The starting design is an antibody Fv that sits against a largely helical face of a DUF4326 domain-containing protein, with CDR-H3 at the centre of the interface. All structures here are computed, and every statement about binding rests on a prediction of interface quality rather than a measurement.

Target: MSPKRVQRTRNTTPGMLPGAVYVGRPTKWGNPWRITPETNHAMPFGRGAVVHHITEDAILGHFAAADAAHWAVQAYRRDLTDELVAAARAELRGRDLACWCRLDQPCHGDVLLAIANDLEGQHV

Starting Fv: VH: QVQLVQSGAEVKKPGASVKVSCKAFGYLFDLNITHWVRQAPGQGLEWVGWIILISGRTRYAQKFQGRVTMTRDTSISTAYMELSRLRSDDTAVYYCARPSSVHPGDGLFYWGQGTMVTVSS VL: DIQMTQSPSSVSASVGDRVTIACQASQSITYFVNWYQQRPGKAPQLLIYKISSRASGVPSRFSGSGSGTDFTLTINSLQPEDFATYYCQQSNPQSTTFGGGTKLEIK

The two are predicted to dock like this:
């Protein structure tokens, strides 16, 4: 079986993700780019959200709420260090990766999965 | 290995429309945004817009607003760009391009081979 | 939109020369600047990302730098295969803009 992303939810039986590595915050794998819904009416995008860094006091931007997960993941991928890439290859290869993100939404776990298993280098 | 393969060259008359395709091989389709960039003969690169392939959301350069439509078919890993009401200054090579899923940054690491669109009377 | 003004529009140089290409933004860049090389008849190729990081397989003679509105690409010890056109790009998540290009020609 190819390694995959699995979703952790509050309805998941506790401890029932055997063999999966949790890659959410606060682990070193977590995405430091947080999505905060906006209460303002940013009409060009419908409902809005701010994607911002939890420790750097930095704002990536203001996006349509439906796109915010995509841009948070792009920021994660953009900011990857060689050290984290090497760690992912050493520690996450062949492992299922767990986080709270919905499986139908973009997630930094998908980036880690691709890096750890060299998916862009594989022939289809 | 990731590869982007585009549809063949097109010759169109002014006022017509053209639809260019870009099929992706060997990557996680749902992680990637696809950009469209054009280049008129002897000229520089000009960004047309992007599409988020998983959601279908788009952003177009102001110059193309109202004339360009980007779509995708996730079942065959293909993005499309349609440009309407063509004029002679739309003659260009049209490229699809996307960032890497595994390289840091947001640079356009993968490029299609380009599709020549010629608009002439 | 942020405009990117590239200079010079062309440069003649000899093998072994050091060449510097400038790209100036119409307002301060809060995202990244990327650089591309395009050989005649070919698609562009990513050269530099995140202002100063070389893409995979790019020789160490290429370097990028800059901040604010002023960005440069430097080629140390020019090689025959480096005669191409170079483009900068600012990578705003909402939109992106390319510079007008710099054609590097052999003297």
């Amino acid at each position: 079986m190819s390694p995959k992303r699995v979703q952790r939810t509050r309805n998941t039986t506790p401890g029932m993700l055997p063999g999966a590595v949790y890659v959410g915050r606060p682990t070193k794998w977590g995405n430091p780019w947080r999505i905060t819904p906006e209460t303002n009416h940013a009409m060009p995008f419908g409902r809005g959200a701010v994607v911002h860094h939890i420790t750097e006091d930095a704002i990536l931007g203001h996006f349509a709420a439906a796109d915010a997960a995509h841009w948070a993941v792009q920021a994660y991928r953009r900011d990857l260090t060689d050290e984290l890439v090497a760690a992912a290859r050493a520690e996450l290869r062949g492992r299922d990766l767990a986080c709270w993100c919905r499986l139908d939404q973009p997630c930094h776990g998908d980036v880690l999965l691709a890096i750890a298993n060299d998916l862009e280098g594989q022939h289809v | 290995q990731v590869q982007l393969v585009q549809s063949g060259a097109e010759v169109k008359k002014p006022g017509a429309s053209v639809k260019v395709s870009c099929k992706a091989f060997g990557y996680l389709f749902d992680l990637n945004i696809t950009h469209w960039v054009r280049q008129a003969p002897g000229q520089g690169l000009e960004w047309v817009g992007w599409i988020i392939l998983i959601s279908g959301r788009t952003r177009y350069a102001q110059k193309f607003q109202g004339r360009v439509t980007m779509t995708r078919d996730t079942s065959i890993s293909t993005a499309y760009m349609e440009l309407s009401r063509l004029r002679s200054d739309d003659t260009a090579v049209y490229y699809c391009a996307r960032p890497s899923s595994v390289h840091p940054g947001d640079g356009l690491f993968y490029w299609g081979q380009g599709t020549m669109v010629t608009v002439s009377s | 939109d942020i405009q990117m003004t590239q200079s010079p529009s062309s440069v003649s140089a000899s093998v072994g020369d050091r060449v510097t290409i400038a790209c100036q933004a119409s307002q301060s860049i809060t995202y990244f600047v990327n650089w591309y090389q395009q050989r005649p008849g070919k698609a562009p190729q990513l050269l530099i990302y995140k202002i100063s990081s070389r893409a995979s397989g790019v020789p160490s003679r290429f370097s990028g730098s800059g901040s604010g509105t002023d960005f440069t690409l430097t080629i140390n010890s020019l090689q025959p295969e480096d005669f191409a056109t170079y483009y900068c790009q600012q990578s705003n998540p909402q939109s992106t803009t390319f510079g007008g290009g710099t054609k590097l020609e052999i003297k």

Numbering is sequential along each chain. Antibody residues are always marked heavy or light, and all others belong to the target.

Heavy Arg98, Ser100, Ser101 and Tyr110 converge on the target's Glu120, while the CDR-H3 backbone hydrogen-bonds to Arg77 and Arg78. CDR-H2 covers Asp67, His70 and Trp71, and the light chain meets Leu60, Phe63, Trp71 and Arg78.

## Design 1: heavy 26 and 31

Heavy Gly26→Ala with heavy Leu31→Ile is predicted to impair binding. The glycine has no steady target contact, and the leucine bonds to Gln74 through its backbone. A β-branched isoleucine, or a methyl group added to glycine, could reshape CDR-H1, but the variant cannot be placed reliably enough to tell.

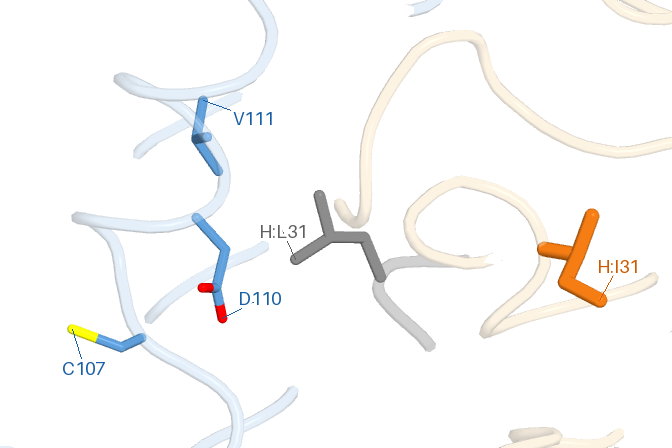
Heavy Leu31→Ile overlaid on the earlier pose, with the old side chain gray, the new one orange, and target Cys107, Asp110 and Val111 blue. In every panel, a dashed line is a polar contact in that particular model; the text counts only contacts that most of the models share.

## Design 2: heavy 103 and light 94

With heavy His103→Leu and light Gln94→Tyr, the modelled interaction gets weaker. The histidine only grazes Arg77, as the glutamine does His62 and Phe63. Such marginal contacts do not explain the loss, and the new arrangement is uncertain.

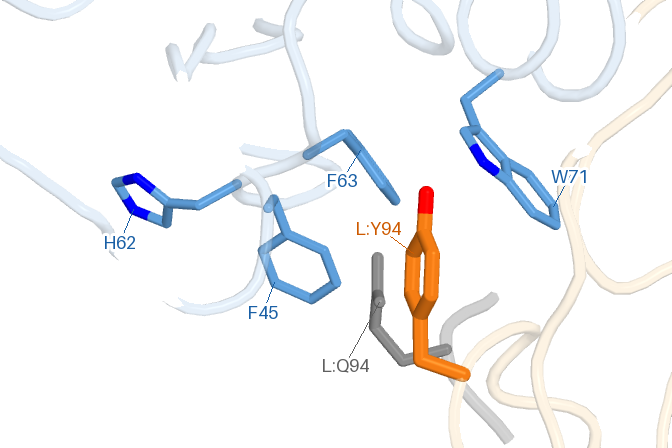
Light Gln94→Tyr overlaid on the earlier pose, near target Phe45, His62, Phe63 and Trp71.

## Design 3: heavy 57 and 106

Pairing heavy Arg57→Lys with heavy Asp106→Pro gives a predicted loss. The arginine forms a salt bridge with Asp67, and the aspartate brushes Arg78. Lysine keeps the charge with a different geometry, while proline constrains the CDR-H3 backbone. Without a dependable model of the complex, either remains a suspect.

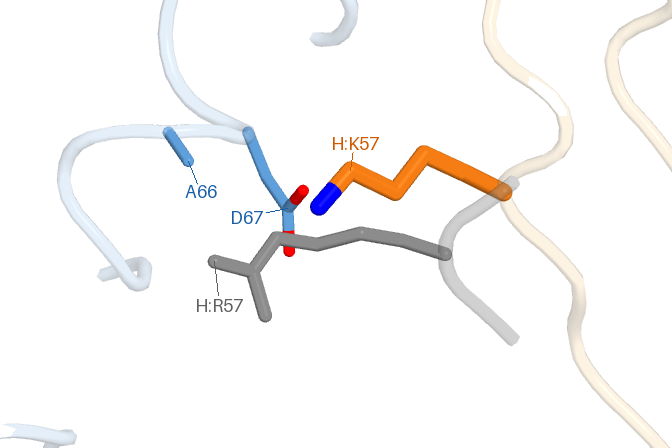
Heavy Arg57→Lys beside target Ala66 and Asp67.

## Design 4: heavy 52 and 110

Heavy Ile52→Leu plus heavy Tyr110→Phe is expected to hurt. The isoleucine rests against His70, and the tyrosine both touches and hydrogen-bonds to Glu120. Phenylalanine lacks the hydroxyl for that bond, a plausible cost, although the variant's own contacts are unresolved.

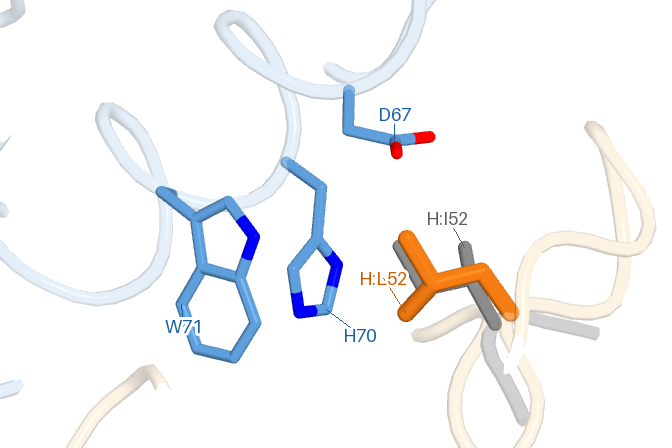
Heavy Ile52→Leu with target Asp67, His70 and Trp71.

## Design 5: light 32 and 50

After light Phe32→Asn and light Lys50→Glu, predicted binding is reduced. Both original side chains lie against Arg78, and the lysine also bonds to its backbone. No trustworthy pose emerges, but asparagine gives up aromatic surface, and glutamate cannot donate that bond and may be repelled by nearby Asp79.

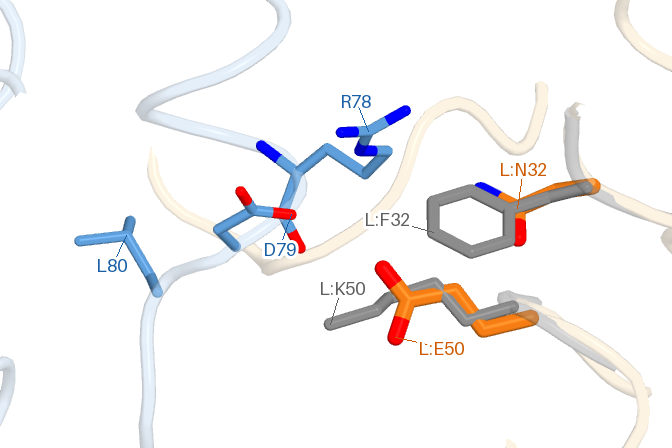
Light Lys50→Glu and light Phe32→Asn near target Arg78, Asp79 and Leu80.

## Design 6: heavy 52 and 101

Heavy Ile52→Leu, now with heavy Ser101→Asn, weakens the modelled interaction. The serine holds Glu120 through both backbone and side chain, and whether asparagine can do so is unclear because the complex is poorly defined. The leucine, at the position facing His70, appears in two losing designs but is never tested alone.

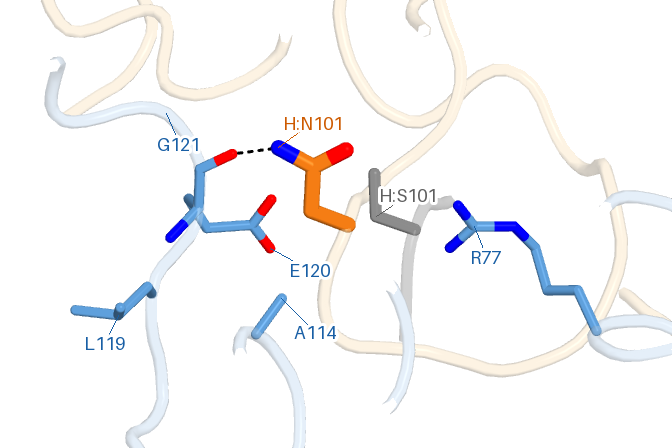
Heavy Ser101→Asn among target Arg77, Ala114, Leu119 and Glu120.

## Design 7: heavy 100 and 105, light 93

Together, heavy Ser100→Asp, heavy Gly105→Thr and light Pro93→Ile are predicted to impair binding. The serine bonds to Glu120, the glycine backbone to Arg77 and Arg78, and the proline nestles against Phe63 and Trp71. Aspartate would put like charges together, and threonine might crowd the backbone bonds. Both are inferences from the starting structure, since the variant has no reliable placement.

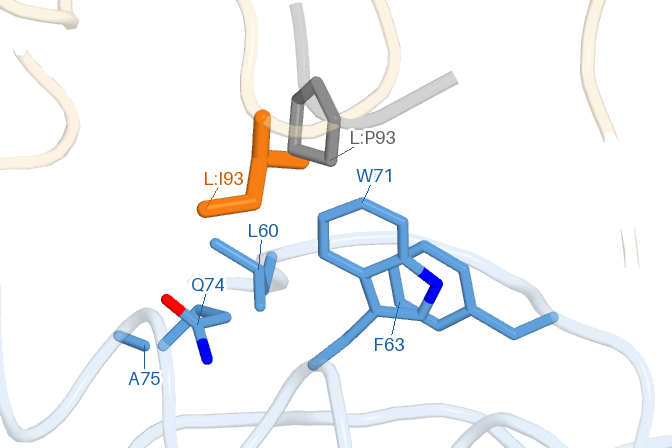
Light Pro93→Ile with target Leu60, Phe63 and Trp71.

## Design 8: heavy 27 and 105

Heavy Tyr27→Asp with heavy Gly105→Pro brings a predicted loss, so the starting design remains the current lead. The tyrosine only skims Glu120, but an aspartate there could repel it. Proline removes the glycine's amide hydrogen and flexibility where the loop meets Arg77 and Arg78. The model is too uncertain to confirm either effect.

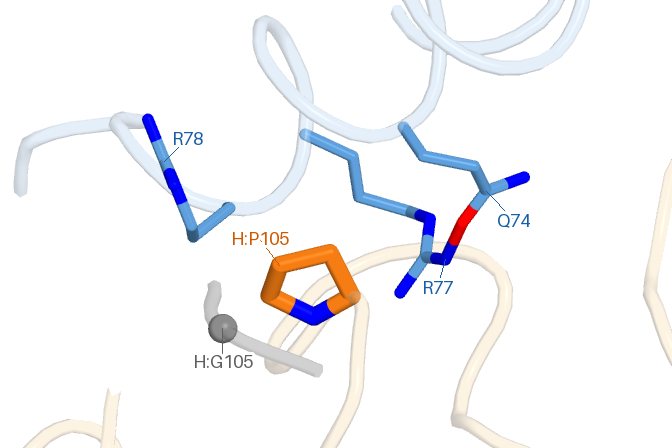
Heavy Gly105→Pro overlaid on the earlier pose, beside target Gln74, Arg77 and Arg78.

## Design 9: heavy 54 and 101, light 32

Heavy Ile54→Tyr, heavy Ser101→Leu and light Phe32→Tyr produce a large predicted gain, and this design becomes the current lead. Heavy Tyr54 reaches Pro106, whereas the isoleucine has no steady partner. Heavy Leu101 gives up the serine's side-chain bond to Glu120, keeps the backbone bond, and meets the nonpolar Val111 and Ala114. Light Tyr32 stays against Arg78 while its hydroxyl bonds to Asp79.

Elsewhere, light Pro93 picks up Leu60, and light Lys50 stops leaning on Arg78. Each replacement adds a contact, so none can take sole credit.

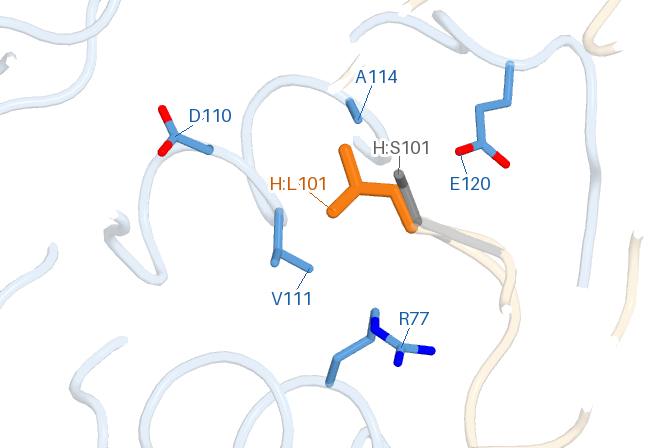
Heavy Ser101→Leu among target Arg77, Asp110, Val111, Ala114 and Glu120.

## Design 10: heavy 30 and 33

Adding heavy Asp30→Thr and heavy Ile33→Thr is predicted to improve binding, and both are carried forward. Heavy position 30 makes no steady contact before or after. Heavy Thr33 trades the isoleucine's packing against Trp71 for a hydrogen bond to His70, a natural partner for a small hydroxyl side chain.

The surroundings shift too. Heavy Tyr27 moves from Glu120 to Ala114, heavy Leu28 meets Asp110, and heavy Arg98 regains its salt bridge with Glu120, while heavy Leu101 leaves Val111 and Ala114. The gain may reflect this resettling as much as the new bond.

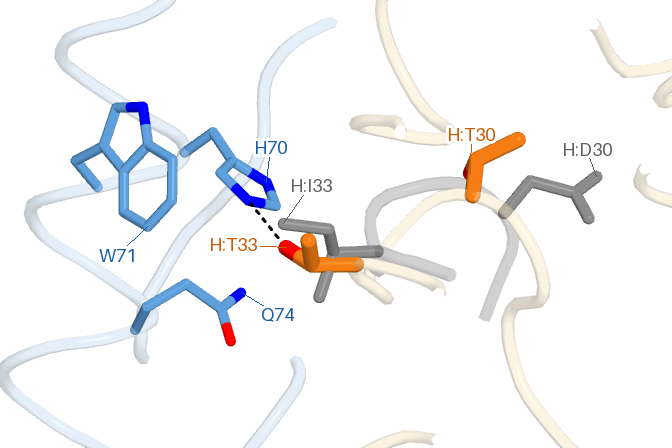
Heavy Ile33→Thr and heavy Asp30→Thr with target His70, Trp71 and Gln74.

## Design 11: heavy 55 and 100, light 49

With heavy Ser55→Gly, heavy Ser100→Pro and light Tyr49→Asp, the modelled interaction gets far weaker. In the current lead, heavy Ser55 bonds to Asp67, heavy Ser100 bonds to Arg77 and Glu120, and light Tyr49 just reaches Asp82. The variant finds no convincing pose, perhaps because two hydroxyls serving acidic partners disappear and a negative charge arrives near a third acid.

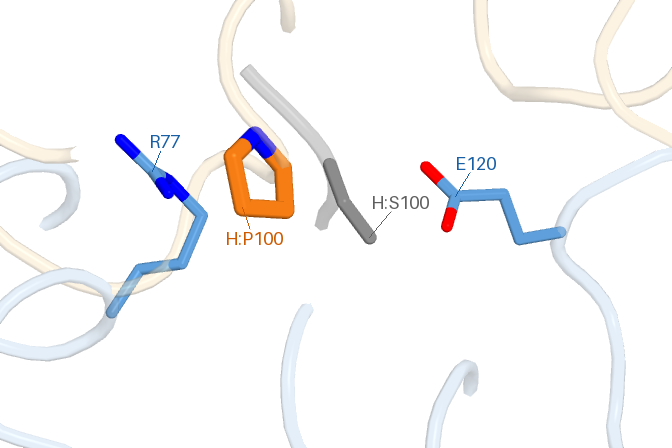
Heavy Ser100→Pro overlaid on the earlier pose, with target Arg77 and Glu120.

## Design 12: heavy 101 and 105

Heavy Leu101→Asp and heavy Gly105→His are together expected to hurt badly. The aspartate keeps the backbone bond to Glu120 but loses the leucine's packing there, and brings two carboxylates close. The histidine retains the bond to Arg77 but loses the backbone pairing with Arg78.

Heavy Val102 shifts from Ile115 toward Arg89 and Asp118, heavy Pro104 gains Val85, and CDR-H1 loses contacts with Ala114 and Pro106. This suggests a displaced CDR-H3 whose new contacts fail to compensate.

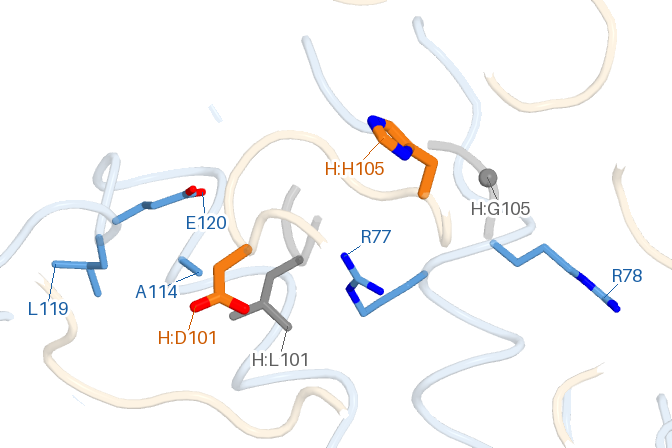
Heavy Leu101→Asp and heavy Gly105→His near target Arg77, Arg78, Ala114 and Glu120.

## Design 13: heavy 28 and 103

Heavy Leu28→Asn with heavy His103→Glu reduces predicted binding. The leucine's packing against Asp110 dwindles to a glancing touch, while glutamate remains as peripheral to Arg77 as histidine. Contacts appear between heavy Leu101 and Ala114, the backbones of heavy Gly105 and target Arg77, and light Tyr31 and Leu60. The lost packing may outweigh them, but the contacts give no clear answer.

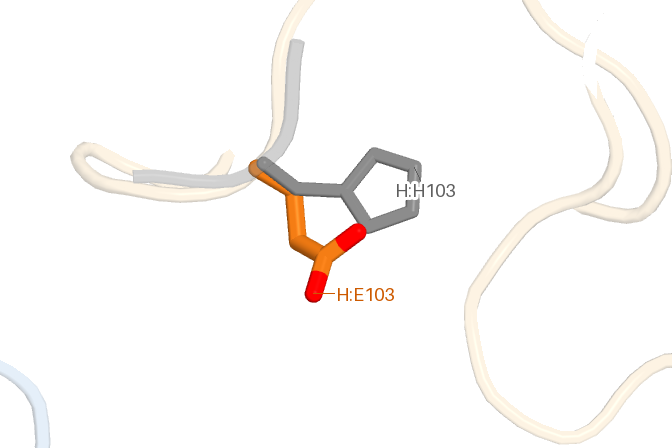
Heavy His103→Glu, with no target residue near enough to draw.

## Design 14: heavy 57 and light 94

With heavy Arg57→Asn and light Gln94→Tyr, the modelled interaction gets stronger, and both are kept. Asparagine stays against Asp67, exchanging the salt bridge for a hydrogen bond. Tyrosine preserves the packing that the glutamine by now makes with Phe63 and adds a bond to the His62 backbone. Light Tyr31 also settles against Leu60.

The same tyrosine accompanies a predicted loss in design 2, so the partner replacement or the intervening changes presumably matter.

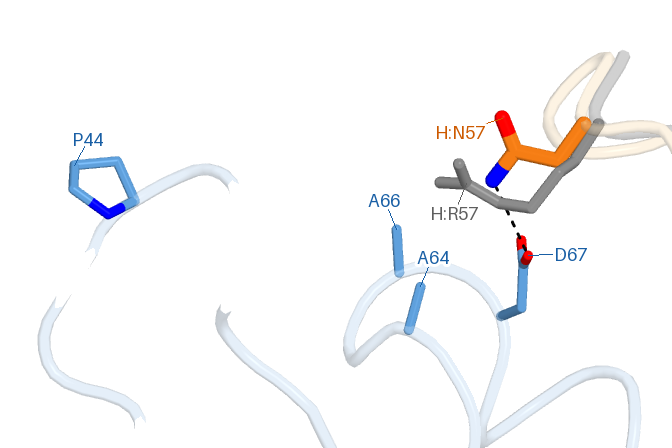
Heavy Arg57→Asn near target Pro44, Ala64, Ala66 and Asp67.

## What the predictions favor

Design 14 is the best overall, with predicted binding far stronger than at the start and a confidently modelled interface. It carries heavy Thr30, Thr33, Tyr54, Asn57 and Leu101, plus light Tyr32 and Tyr94.

Final Fv: VH: QVQLVQSGAEVKKPGASVKVSCKAFGYLFTLNTTHWVRQAPGQGLEWVGWIILYSGNTRYAQKFQGRVTMTRDTSISTAYMELSRLRSDDTAVYYCARPSLVHPGDGLFYWGQGTMVTVSS VL: DIQMTQSPSSVSASVGDRVTIACQASQSITYYVNWYQQRPGKAPQLLIYKISSRASGVPSRFSGSGSGTDFTLTINSLQPEDFATYYCQQSNPYSTTFGGGTKLEIK

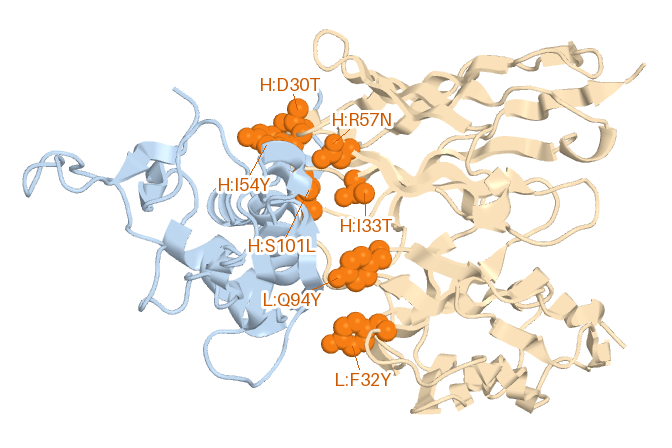
The whole final complex, with the target pale blue, the binder pale orange, and side chains that differ from the start as orange spheres.

The predictions favor preserving the CDR-H3 core. Glu120 is held by a positive charge at heavy 98 and hydroxyls at heavy 100 and 110. Glycine at heavy 105 pairs with the Arg78 backbone, while compact nonpolar residues at heavy 102 and 104 cover Ala114, Ile115 and Leu80. Leucine is accommodated at heavy 101, where the backbone bond to Glu120 persists.

Around that core, they favor small hydrogen-bonding side chains at heavy 33 for His70 and at heavy 55 and 57 for Asp67, with heavy Trp50, heavy Ile52 and light Pro93 enclosing Trp71. Leucines at heavy 28 and 31 rest against Asp110. Tyrosines suit the rim: heavy 54 lies on Pro106 and bonds to the Asp104 backbone, light 94 does likewise with Phe63 and His62, and light 31 and 32 cover Leu60 and Arg78.

They disfavor new acidic residues near Glu120 or Asp79, added prolines in CDR-H3, bulk at heavy 105, and loss of the hydroxyls at heavy 100 and 110. Because every replacement is tested alongside others, these preferences are inferred from combinations.